# Mutating a minibinder against a Kocuria VOC family protein

The target is a VOC family protein from Kocuria, and the sequence shown may be one domain of it.

Target sequence: MARKTATSLWFDDNGLEAAEYYASVFEDCEITNVMTDPGGNPHTTEGQVLVVDFRIGDQNIQIINGGPHFAVDEAVSVVLECDSQEEADRYYTELTREGSEAPCGWCKDKFGLSWQIVPPGVNELFMLEDRAAAKRAVEAMMTMTRLDASVMQRAAAGDPA

Its site combines strands, helices and the loops beside them. The binder is a 67-residue minibinder that meets this surface with its N-terminal loop and its first and third helices.

Starting binder sequence: GGGPPFLGPKAAREALKDMVDEAVKEHPDNKEIKALAEEFYYHRKDESIEGYKASVKYYKAIMELAQ

Predicted complex (target, then binder):
């Protein structure tokens, strides 16, 4: 289905700065619209940026500068299936430079948005027909922040660490 | 595309705890495992990434002994 959809994220007031940051980090990220506040909402400021639309890869994302009433948390995250271990490492480093690491390939950027950075081959390990091998890959992942696909692959194969 | 990782940060911490709890239960007379588990539980209380990393160190030592 070619229906146009977007995921909308609630930010306090720095959504344009965030979108510009993502456009600087990801080559496949583009800001597609910026809307200024027409007024009429006592929790937002007329003339300031109210909505930012951007695309990252094949996802349309909207940010609303809606004031300090809600904040994104780990209930929502952007999954990046990277083309190489080196790309995954680079994005993880960039996003955590002013953000924070988390277990299992998760991280939170400096704006509070959560990401899952997945190198190639990792998701396939969880789908292995040999469920004991898949379990070992999961167990290895639970000891990591940034994911190392080769370490997880060796764990699935039963190789000692 | 492919599926995401199933475990989030909180789930990872709970899974490590469950595996340490199991190792302690299965090896009730192993004083080394018990001592390492005390360190694991202590560091687990620190909810920062540093606490997580410290607890992983003890988790790995426990699993090596329990194998």
């Amino acid at each position: 289905m070619a229906r146009k959809t977007a995921t909308s994220l609630w930010f306090d007031d720095n959504g344009l700065e965030a979108a510009e940051y993502y456009a600087s980090v990801f080559e496949d990220c583009e800001i597609t619209n910026v809307m200024t506040d027409p007024g009429g909402n006592p929790h937002t400021t007329e003339g300031q940026v109210l909505v930012v639309d951007f695309r990252i890869g094949d996802q349309n994302i909207q940010i609303i500068n809606g004031g300090p009433h809600f904040a994104v948390d780990e209930a929502v995250s952007v999954v990046l299936e990277c083309d190489s271990q080196e790309e995954a490492d680079r994005y993880y480093t960039e996003l955590t430079r002013e953000g924070s690491e988390a277990p299992c390939g998760w991280c939170k950027d400096k704006f509070g948005l959560s990401w899952q950075i997945v190198p190639p081959g990792v998701n396939e390990l969880f789908m292995l027909e040999d469920r004991a091998a898949a379990k070992r890959a999961v167990e290895a992942m639970m000891t990591m922040t940034r994911l190392d696909a080769s370490v997880m692959q060796r764990a699935a194969a039963g190789d000692p660490a | 595309g492919g599926g995401p990782p199933f475990l989030g940060p909180k789930a990872a911490r709970e899974a490590l705890k469950d595996m340490v709890d199991e190792a302690v239960k299965e090896h009730p007379d192993n004083k080394e495992i018990k001592a390492l588990a005390e360190e694991f539980y202590y560091h687990r209380k620190d909810e920062s990434i540093e606490g997580y990393k410290a607890s992983v160190k003890y988790y790995k030592a426990i699993m090596e002994l329990a194998q």

On the target, strand residues such as Glu101, Pro103 and Trp106 accompany helical residues such as Phe126, Met141, Met142 and Thr143. Every structure and binding outcome here is computed rather than measured. Each design is compared with the working design, the best so far, which is initially the starting binder.

## Design 1

Problem: Does Pro5Val give the target a stronger partner?

Solution: No, an equivalent one is predicted, and the mutation is not kept. In the binder's loop, proline rests against target Val118 and Met141, whereas valine only grazes Gln116. Binder Pro4 shifts from target Val79 to Asn123, which loses its hydrogen bond to binder Gly3. The proline at position 5 appears dispensable.

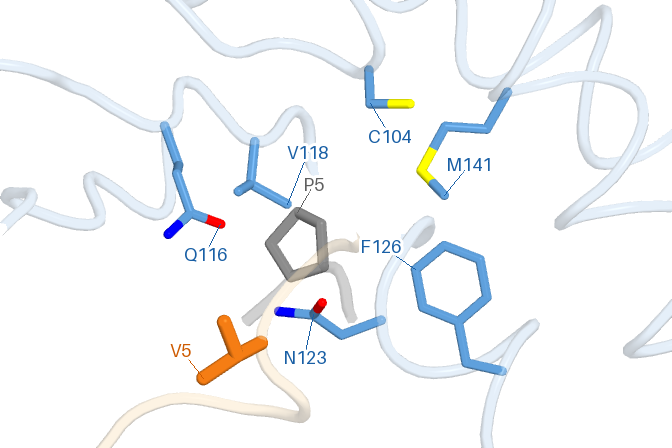
Pro5Val near target Gln116, Val118 and Met141, with the old side chain gray, the new one orange and target residues blue. Dashes in these pictures mark polar contacts in a single prediction; the discussion ignores those that don't recur across predictions.

## Design 2

Problem: Imagine the working design with Pro4Gly and Pro5Thr. How does its affinity compare?

Solution: Predicted affinity is higher, and this becomes the working design. Gly4 only brushes the target. Thr5 retains contact with target Met141 and hydrogen-bonds to Trp106, to the Cys104 backbone and, through its own backbone, to Gln116. Binder Leu7 also reaches target Cys104. Removing rigid prolines may let the loop settle better, though neither mutation can be credited alone.

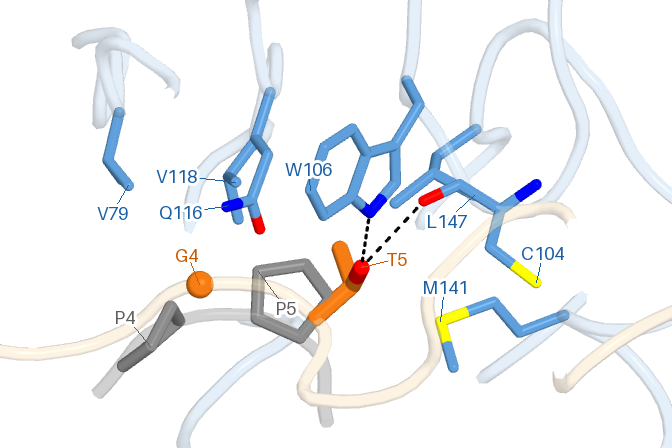
Pro4Gly and Pro5Thr with target Cys104, Trp106, Gln116 and Met141.

## Design 3

Problem: If we introduce Thr5Tyr and Tyr52His, does binding go down?

Solution: Yes, predicted binding drops, so neither is kept. Tyr5 loses threonine's hydrogen bonds and hardly meets target Val138 and Met141. In the binder's third helix, His52 still touches target Pro103 but gives up Thr145 and the hydrogen bonds to the Met142 and Met144 backbones. Histidine may be too short, or tyrosine too bulky for the loop.

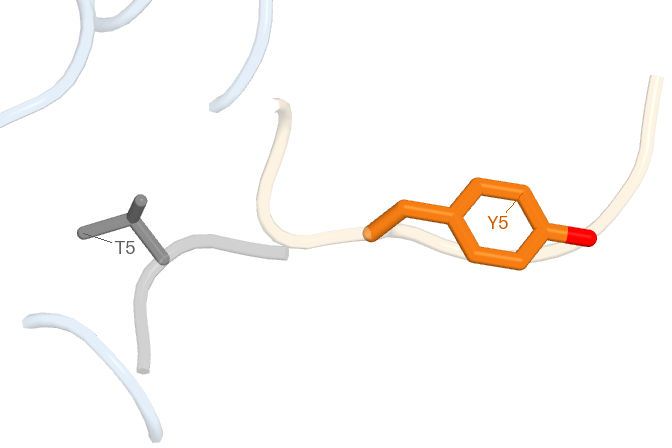
Thr5Tyr, with the old binder laid onto the new pose and no target residue close enough to draw.

## Design 4

Problem: How is binding affected by Phe6Tyr, Pro9Ile and Ile49Thr?

Solution: Very negatively in the prediction, and the working design stands. Beforehand, loop residue Phe6 meets target Phe126, first-helix Pro9 nestles against target Ala102, Pro103 and Trp106, and third-helix Ile49 touches target Glu101, Ala102 and Thr145. The variant cannot be placed reliably, so its contacts offer no explanation.

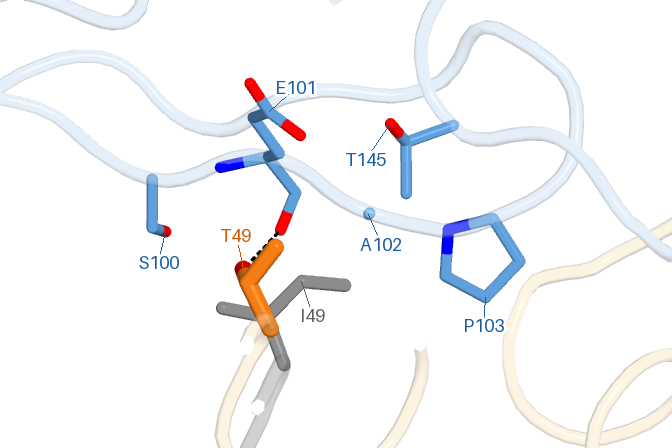
Ile49Thr with target Glu101, Ala102 and Thr145.

## Design 5

Problem: With Gly4Asn, Leu7Ala and Pro9Leu, does the binder hold the target more firmly?

Solution: No, a far looser hold is predicted, and all three are dropped. In the working design's loop, Leu7 lies against target Cys104, Met141 and Met142. Alanine would cover less of this nonpolar patch, but the variant's position is uncertain, and replacing flexible Gly4 or rigid Pro9 could also matter.

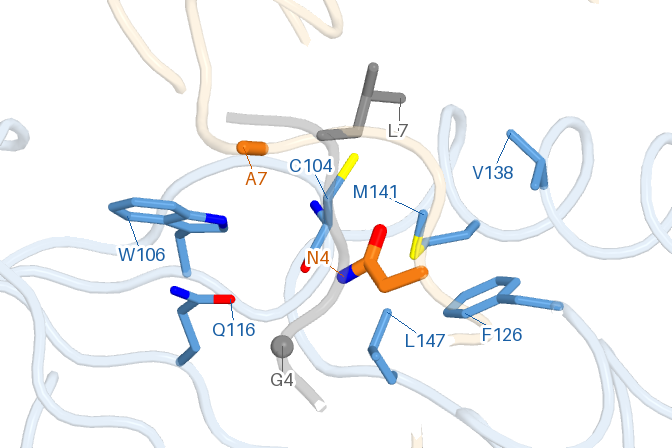
Leu7Ala and Gly4Asn, laid onto the earlier design's pose, with target Cys104, Trp106 and Met141.

## Design 6

Problem: Do Phe6Leu and Tyr52Gln give the target a stronger partner?

Solution: No, a much weaker one is predicted, and the pair is set aside. The mutations remove aromatic rings facing target Phe126 and Pro103, respectively, along with the tyrosine hydroxyl. No dependable model of the complex emerges, and this design cannot separate their effects.

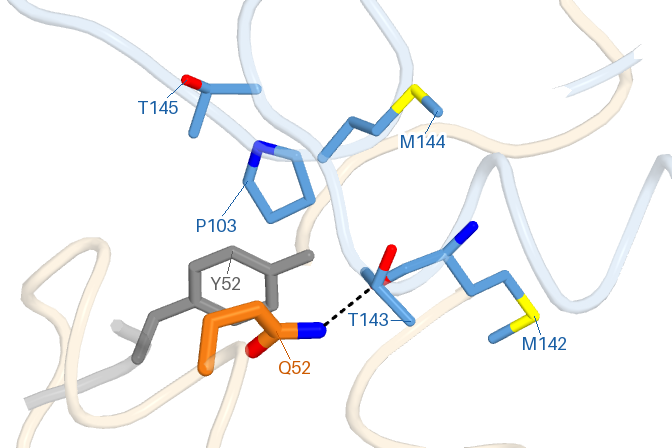
Tyr52Gln with target Pro103, Met142, Met144 and Thr145.

## Design 7

Problem: Imagine a binder that differs from the working design only by Thr5Leu. How does its affinity compare?

Solution: Computed affinity is comparable, so Thr5 stays. Leucine preserves the backbone hydrogen bond to target Gln116 but trades those to Cys104 and Trp106 for packing against Gly105, Gln116, Val118 and Leu147. Burying a nonpolar side chain plausibly makes up for the lost polar contacts.

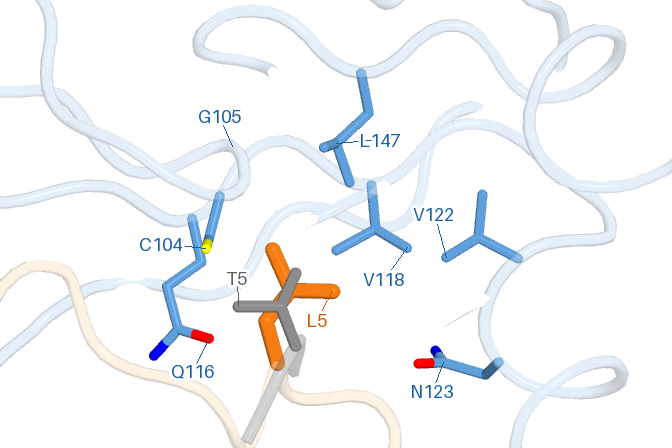
Thr5Leu with target Gly105, Gln116, Val118 and Leu147.

## Design 8

Problem: If we introduce Thr5Met, does binding go down?

Solution: No, predicted binding holds steady, and Thr5 again stays. Methionine lies against target Gln116, Val118 and Leu147 without threonine's hydrogen bonds. Binder Gly3 also loses its bond to target Asn123, and binder Leu7 leaves target Cys104. Position 5 seems able to work through either packing or hydrogen bonding.

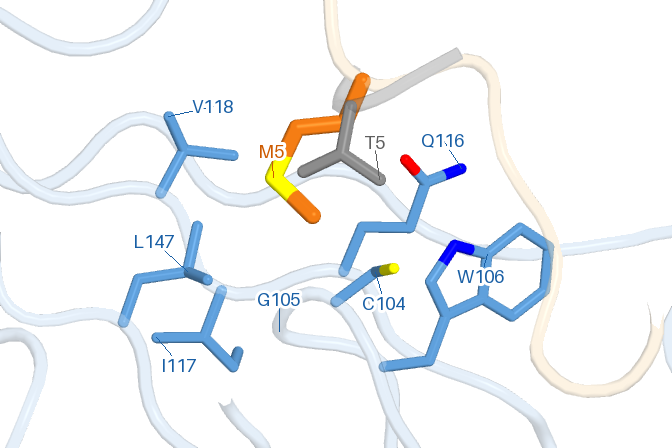
Thr5Met with target Gln116, Val118 and Leu147.

## Design 9

Problem: How is binding affected by Ile49Ala?

Solution: Positively, the prediction says, and Ala49 joins the working design. Alanine keeps contact with target Glu101 but not Ala102 or Thr145. Binder Lys53 now reaches Thr145, while binder Tyr52 loses that contact and its hydrogen bond to target Met144. Binder Ala15 leaves target Met142. The contacts do not readily explain the gain, although a smaller side chain may ease crowding.

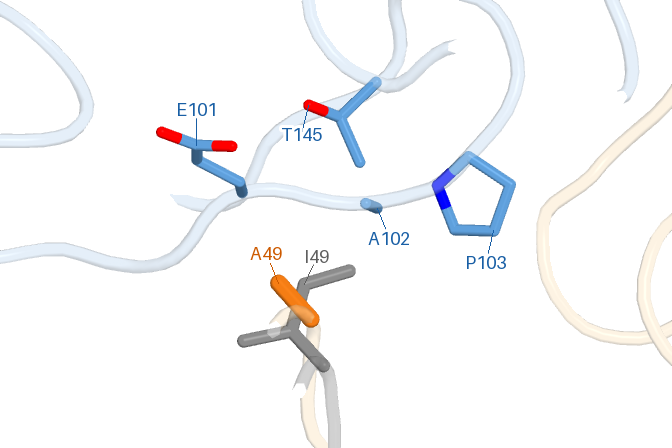
Ile49Ala with target Glu101, Ala102 and Thr145.

## Design 10

Problem: With Phe6Leu, Leu7Ile and Gly8Ser, does the binder hold on more firmly?

Solution: Yes, a firmer hold is predicted, and all three loop mutations carry forward. Leu6 keeps target Phe126 but releases Val138. Ile7 exchanges target Met142 for Val138, retaining Cys104, Met141 and its backbone hydrogen bond to Trp106. Ser8, like glycine, only skims target Trp106. Binder Thr5 gains packing with target Cys104, and binder Ala15 regains target Met142.

The loop may fit better as a whole, but no mutation is isolated. Since Leu6 is tolerated here, Tyr52Gln becomes the likelier cause of the loss in design 6.

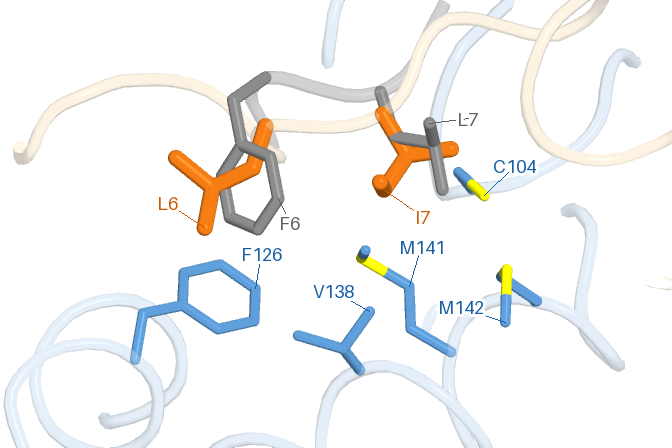
Phe6Leu and Leu7Ile with target Phe126, Val138 and Met141.

## Design 11

Problem: Does Tyr52Leu give the target a stronger partner?

Solution: No, a far weaker one is predicted, so Tyr52 stays. Leucine touches target Pro103 and Thr145 but cannot reproduce tyrosine's hydrogen bond to the Met142 backbone. Binder Lys53 loses its salt bridge to target Glu101 and its contact with Thr145, and binder Ile7 leaves target Val138. Tyrosine's ring and hydroxyl probably help seat the helix in a way that nonpolar contact alone cannot.

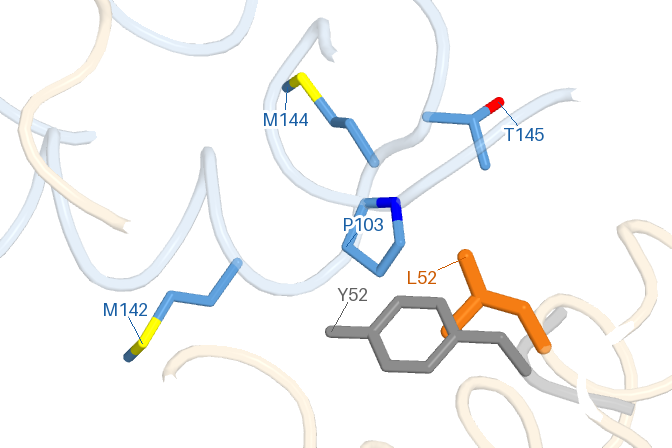
Tyr52Leu with target Pro103, Met142 and Thr145.

## Design 12

Problem: Imagine changing the working design only by Val56Leu. How does its affinity compare?

Solution: Modelled affinity is lower, and Val56 is retained. Either side chain meets target Thr143 from the third helix, but with leucine, binder Tyr59 no longer does. The longer side chain may prop this part of the helix away from the target.

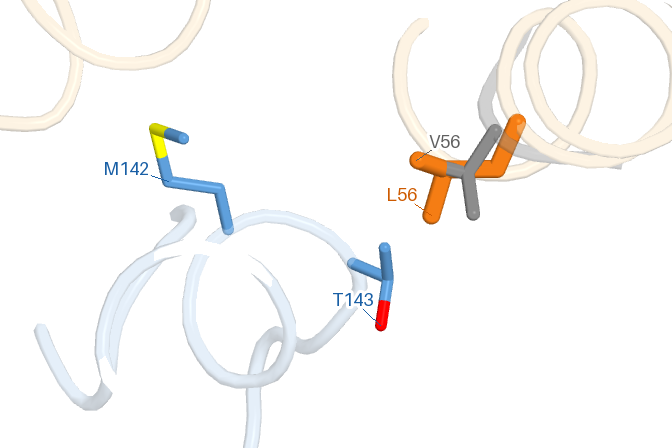
Val56Leu with target Met142 and Thr143.

## Design 13

Problem: If we introduce Ser8Asp, Ala49His and Lys53Val, does binding go down?

Solution: Yes, predicted binding falls sharply, and none is adopted. Valine cannot form lysine's salt bridge with target Glu101, histidine restores bulk beside that glutamate, and aspartate brings a charge near target Trp106. Any could contribute, but there is no trustworthy bound structure to show which.

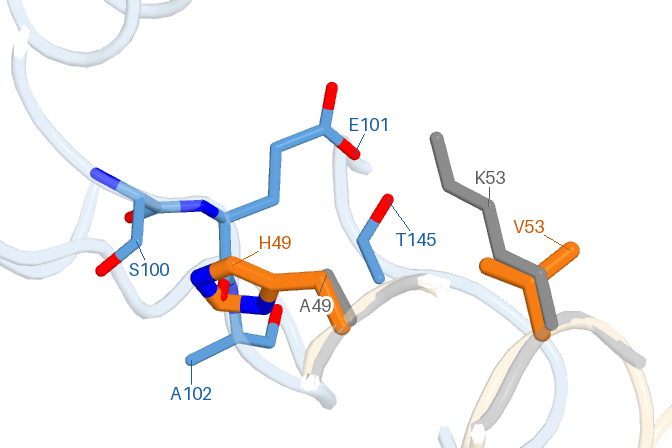
Ala49His and Lys53Val, laid onto the earlier design's pose, with target Glu101, Ala102 and Thr145.

## Design 14

Problem: How is binding affected by Gly1Lys, Leu16Ile and Tyr52Met?

Solution: The predicted effect is strongly negative, leaving the working design unchanged. Beforehand, N-terminal Gly1 has no lasting target contact, and first-helix Leu16 scarcely reaches target Met142. Losing Tyr52 and its hydrogen bond to that residue's backbone is the natural suspect, although the mutations come together and the variant's placement is unresolved.

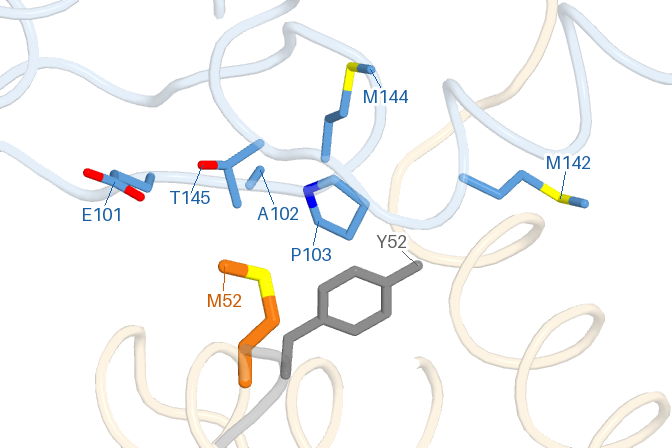
Tyr52Met with target Pro103, Met142 and Thr145.

## Design 15

Problem: With Gly4Glu and Leu16Asn, does the binder hold the target more firmly?

Solution: No, it is expected to hold much less firmly, and both are discarded. Glu4 settles against target Val79, which glycine only brushes, while Asn16, like leucine, hardly touches target Met142. Binder Ala12 replaces Ala15 against that methionine, and binder Ile7 loses target Val138. These modest shifts leave the large loss unexplained. The loop may need glycine's flexibility, or asparagine may destabilize the first helix.

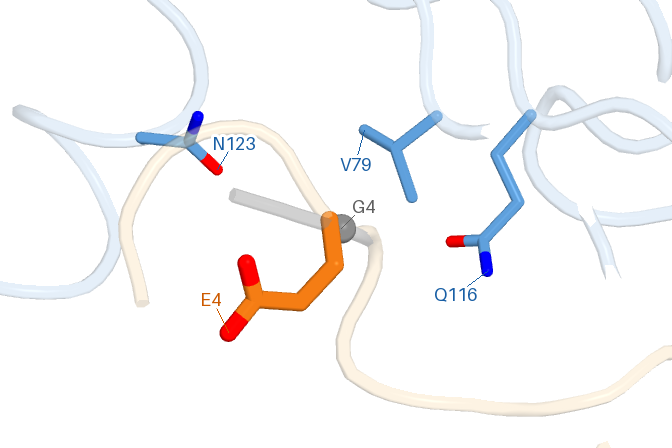
Gly4Glu with target Val79, Gln116 and Asn123.

## Design 16

Problem: Do Tyr52Trp and Tyr59Trp give the target a stronger partner?

Solution: No, a far weaker one is computed, and both tyrosines remain. Trp52 still meets target Pro103, and Trp59 still meets target Thr143. However, the hydrogen bond to the target's Met142 backbone disappears, and binder Lys53 leaves target Thr145. An aromatic ring alone seems insufficient at position 52, though extra bulk at 59 may share the blame.

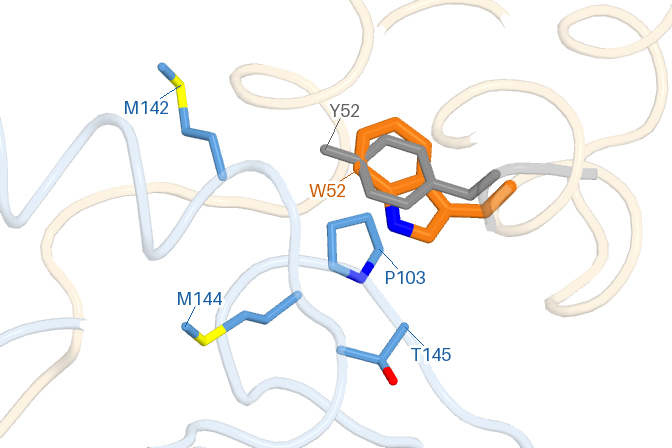
Tyr52Trp with target Pro103, Met142 and Thr145.

## Design 17

Problem: Imagine the working design with Leu6Met, Ser8Thr and Leu16Gln. How does its affinity compare?

Solution: Predicted affinity is far lower, and none is kept. Met6 touches target Val138 as well as Phe126, while binder Ile7 loses that valine. Two formerly glancing contacts grow closer: Thr8 leans on target Trp106, and Gln16 hydrogen-bonds to the target's Met142 backbone. The contacts do not account for the decline. As in design 15, a polar residue at 16 might disturb the binder's own packing.

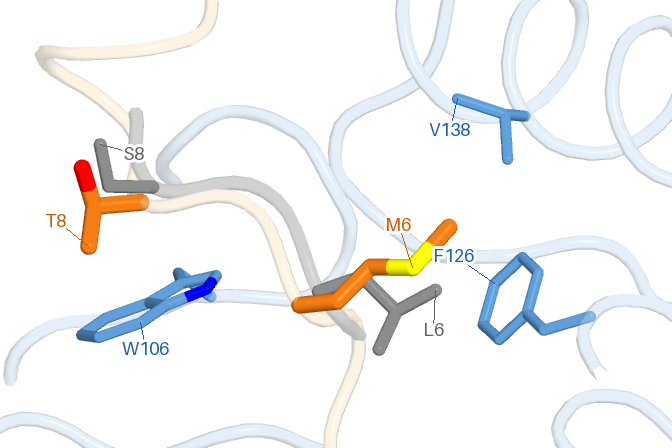
Leu6Met and Ser8Thr with target Trp106, Phe126 and Val138.

## What this target wants from a binder

The best binder overall is design 10, which is predicted to bind far better than the start and has a confidently modelled interface. It carries Pro4Gly, Pro5Thr, Phe6Leu, Leu7Ile, Gly8Ser and Ile49Ala.

Final binder sequence: GGGGTLISPKAAREALKDMVDEAVKEHPDNKEIKALAEEFYYHRKDESAEGYKASVKYYKAIMELAQ

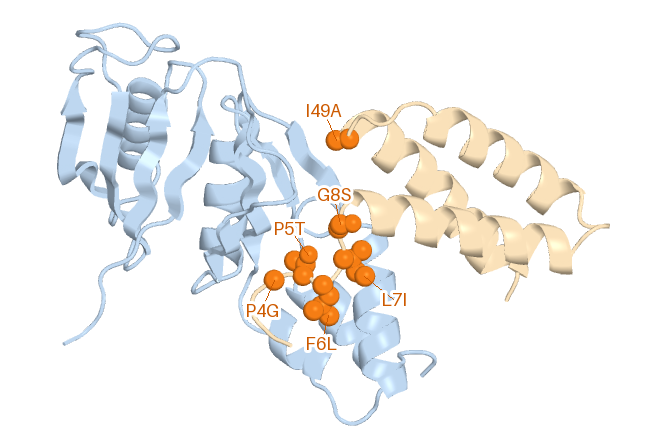
The whole final complex, with the target pale blue, the binder pale orange and side chains that differ from the start as orange spheres.

In the binder's loop, the predictions favor Gly4 with Thr5 over a pair of prolines. Position 5 can hydrogen-bond to target Cys104 and Trp106 as threonine, or do about as well against Val118 and Leu147 as leucine or methionine. Nonpolar Leu6 and Ile7, favored together with Ser8, cover target Phe126, Val138 and Met141. Binder Pro9 sits against target Pro103 and Trp106, and its replacements fare poorly, though only combinations test them.

In the third helix, the predictions most clearly favor Tyr52, which both rests on target Pro103 and hydrogen-bonds to the Met142 backbone. They also favor small Ala49 and compact Val56, and are consistent with keeping positively charged Lys53 opposite target Glu101, and Tyr59 and Lys60 against target Thr143.

The predictions argue against replacing binder Tyr52 or enlarging positions 49 and 56 and, less certainly, against a polar residue at 16. Added contacts alone do not ensure better predicted binding.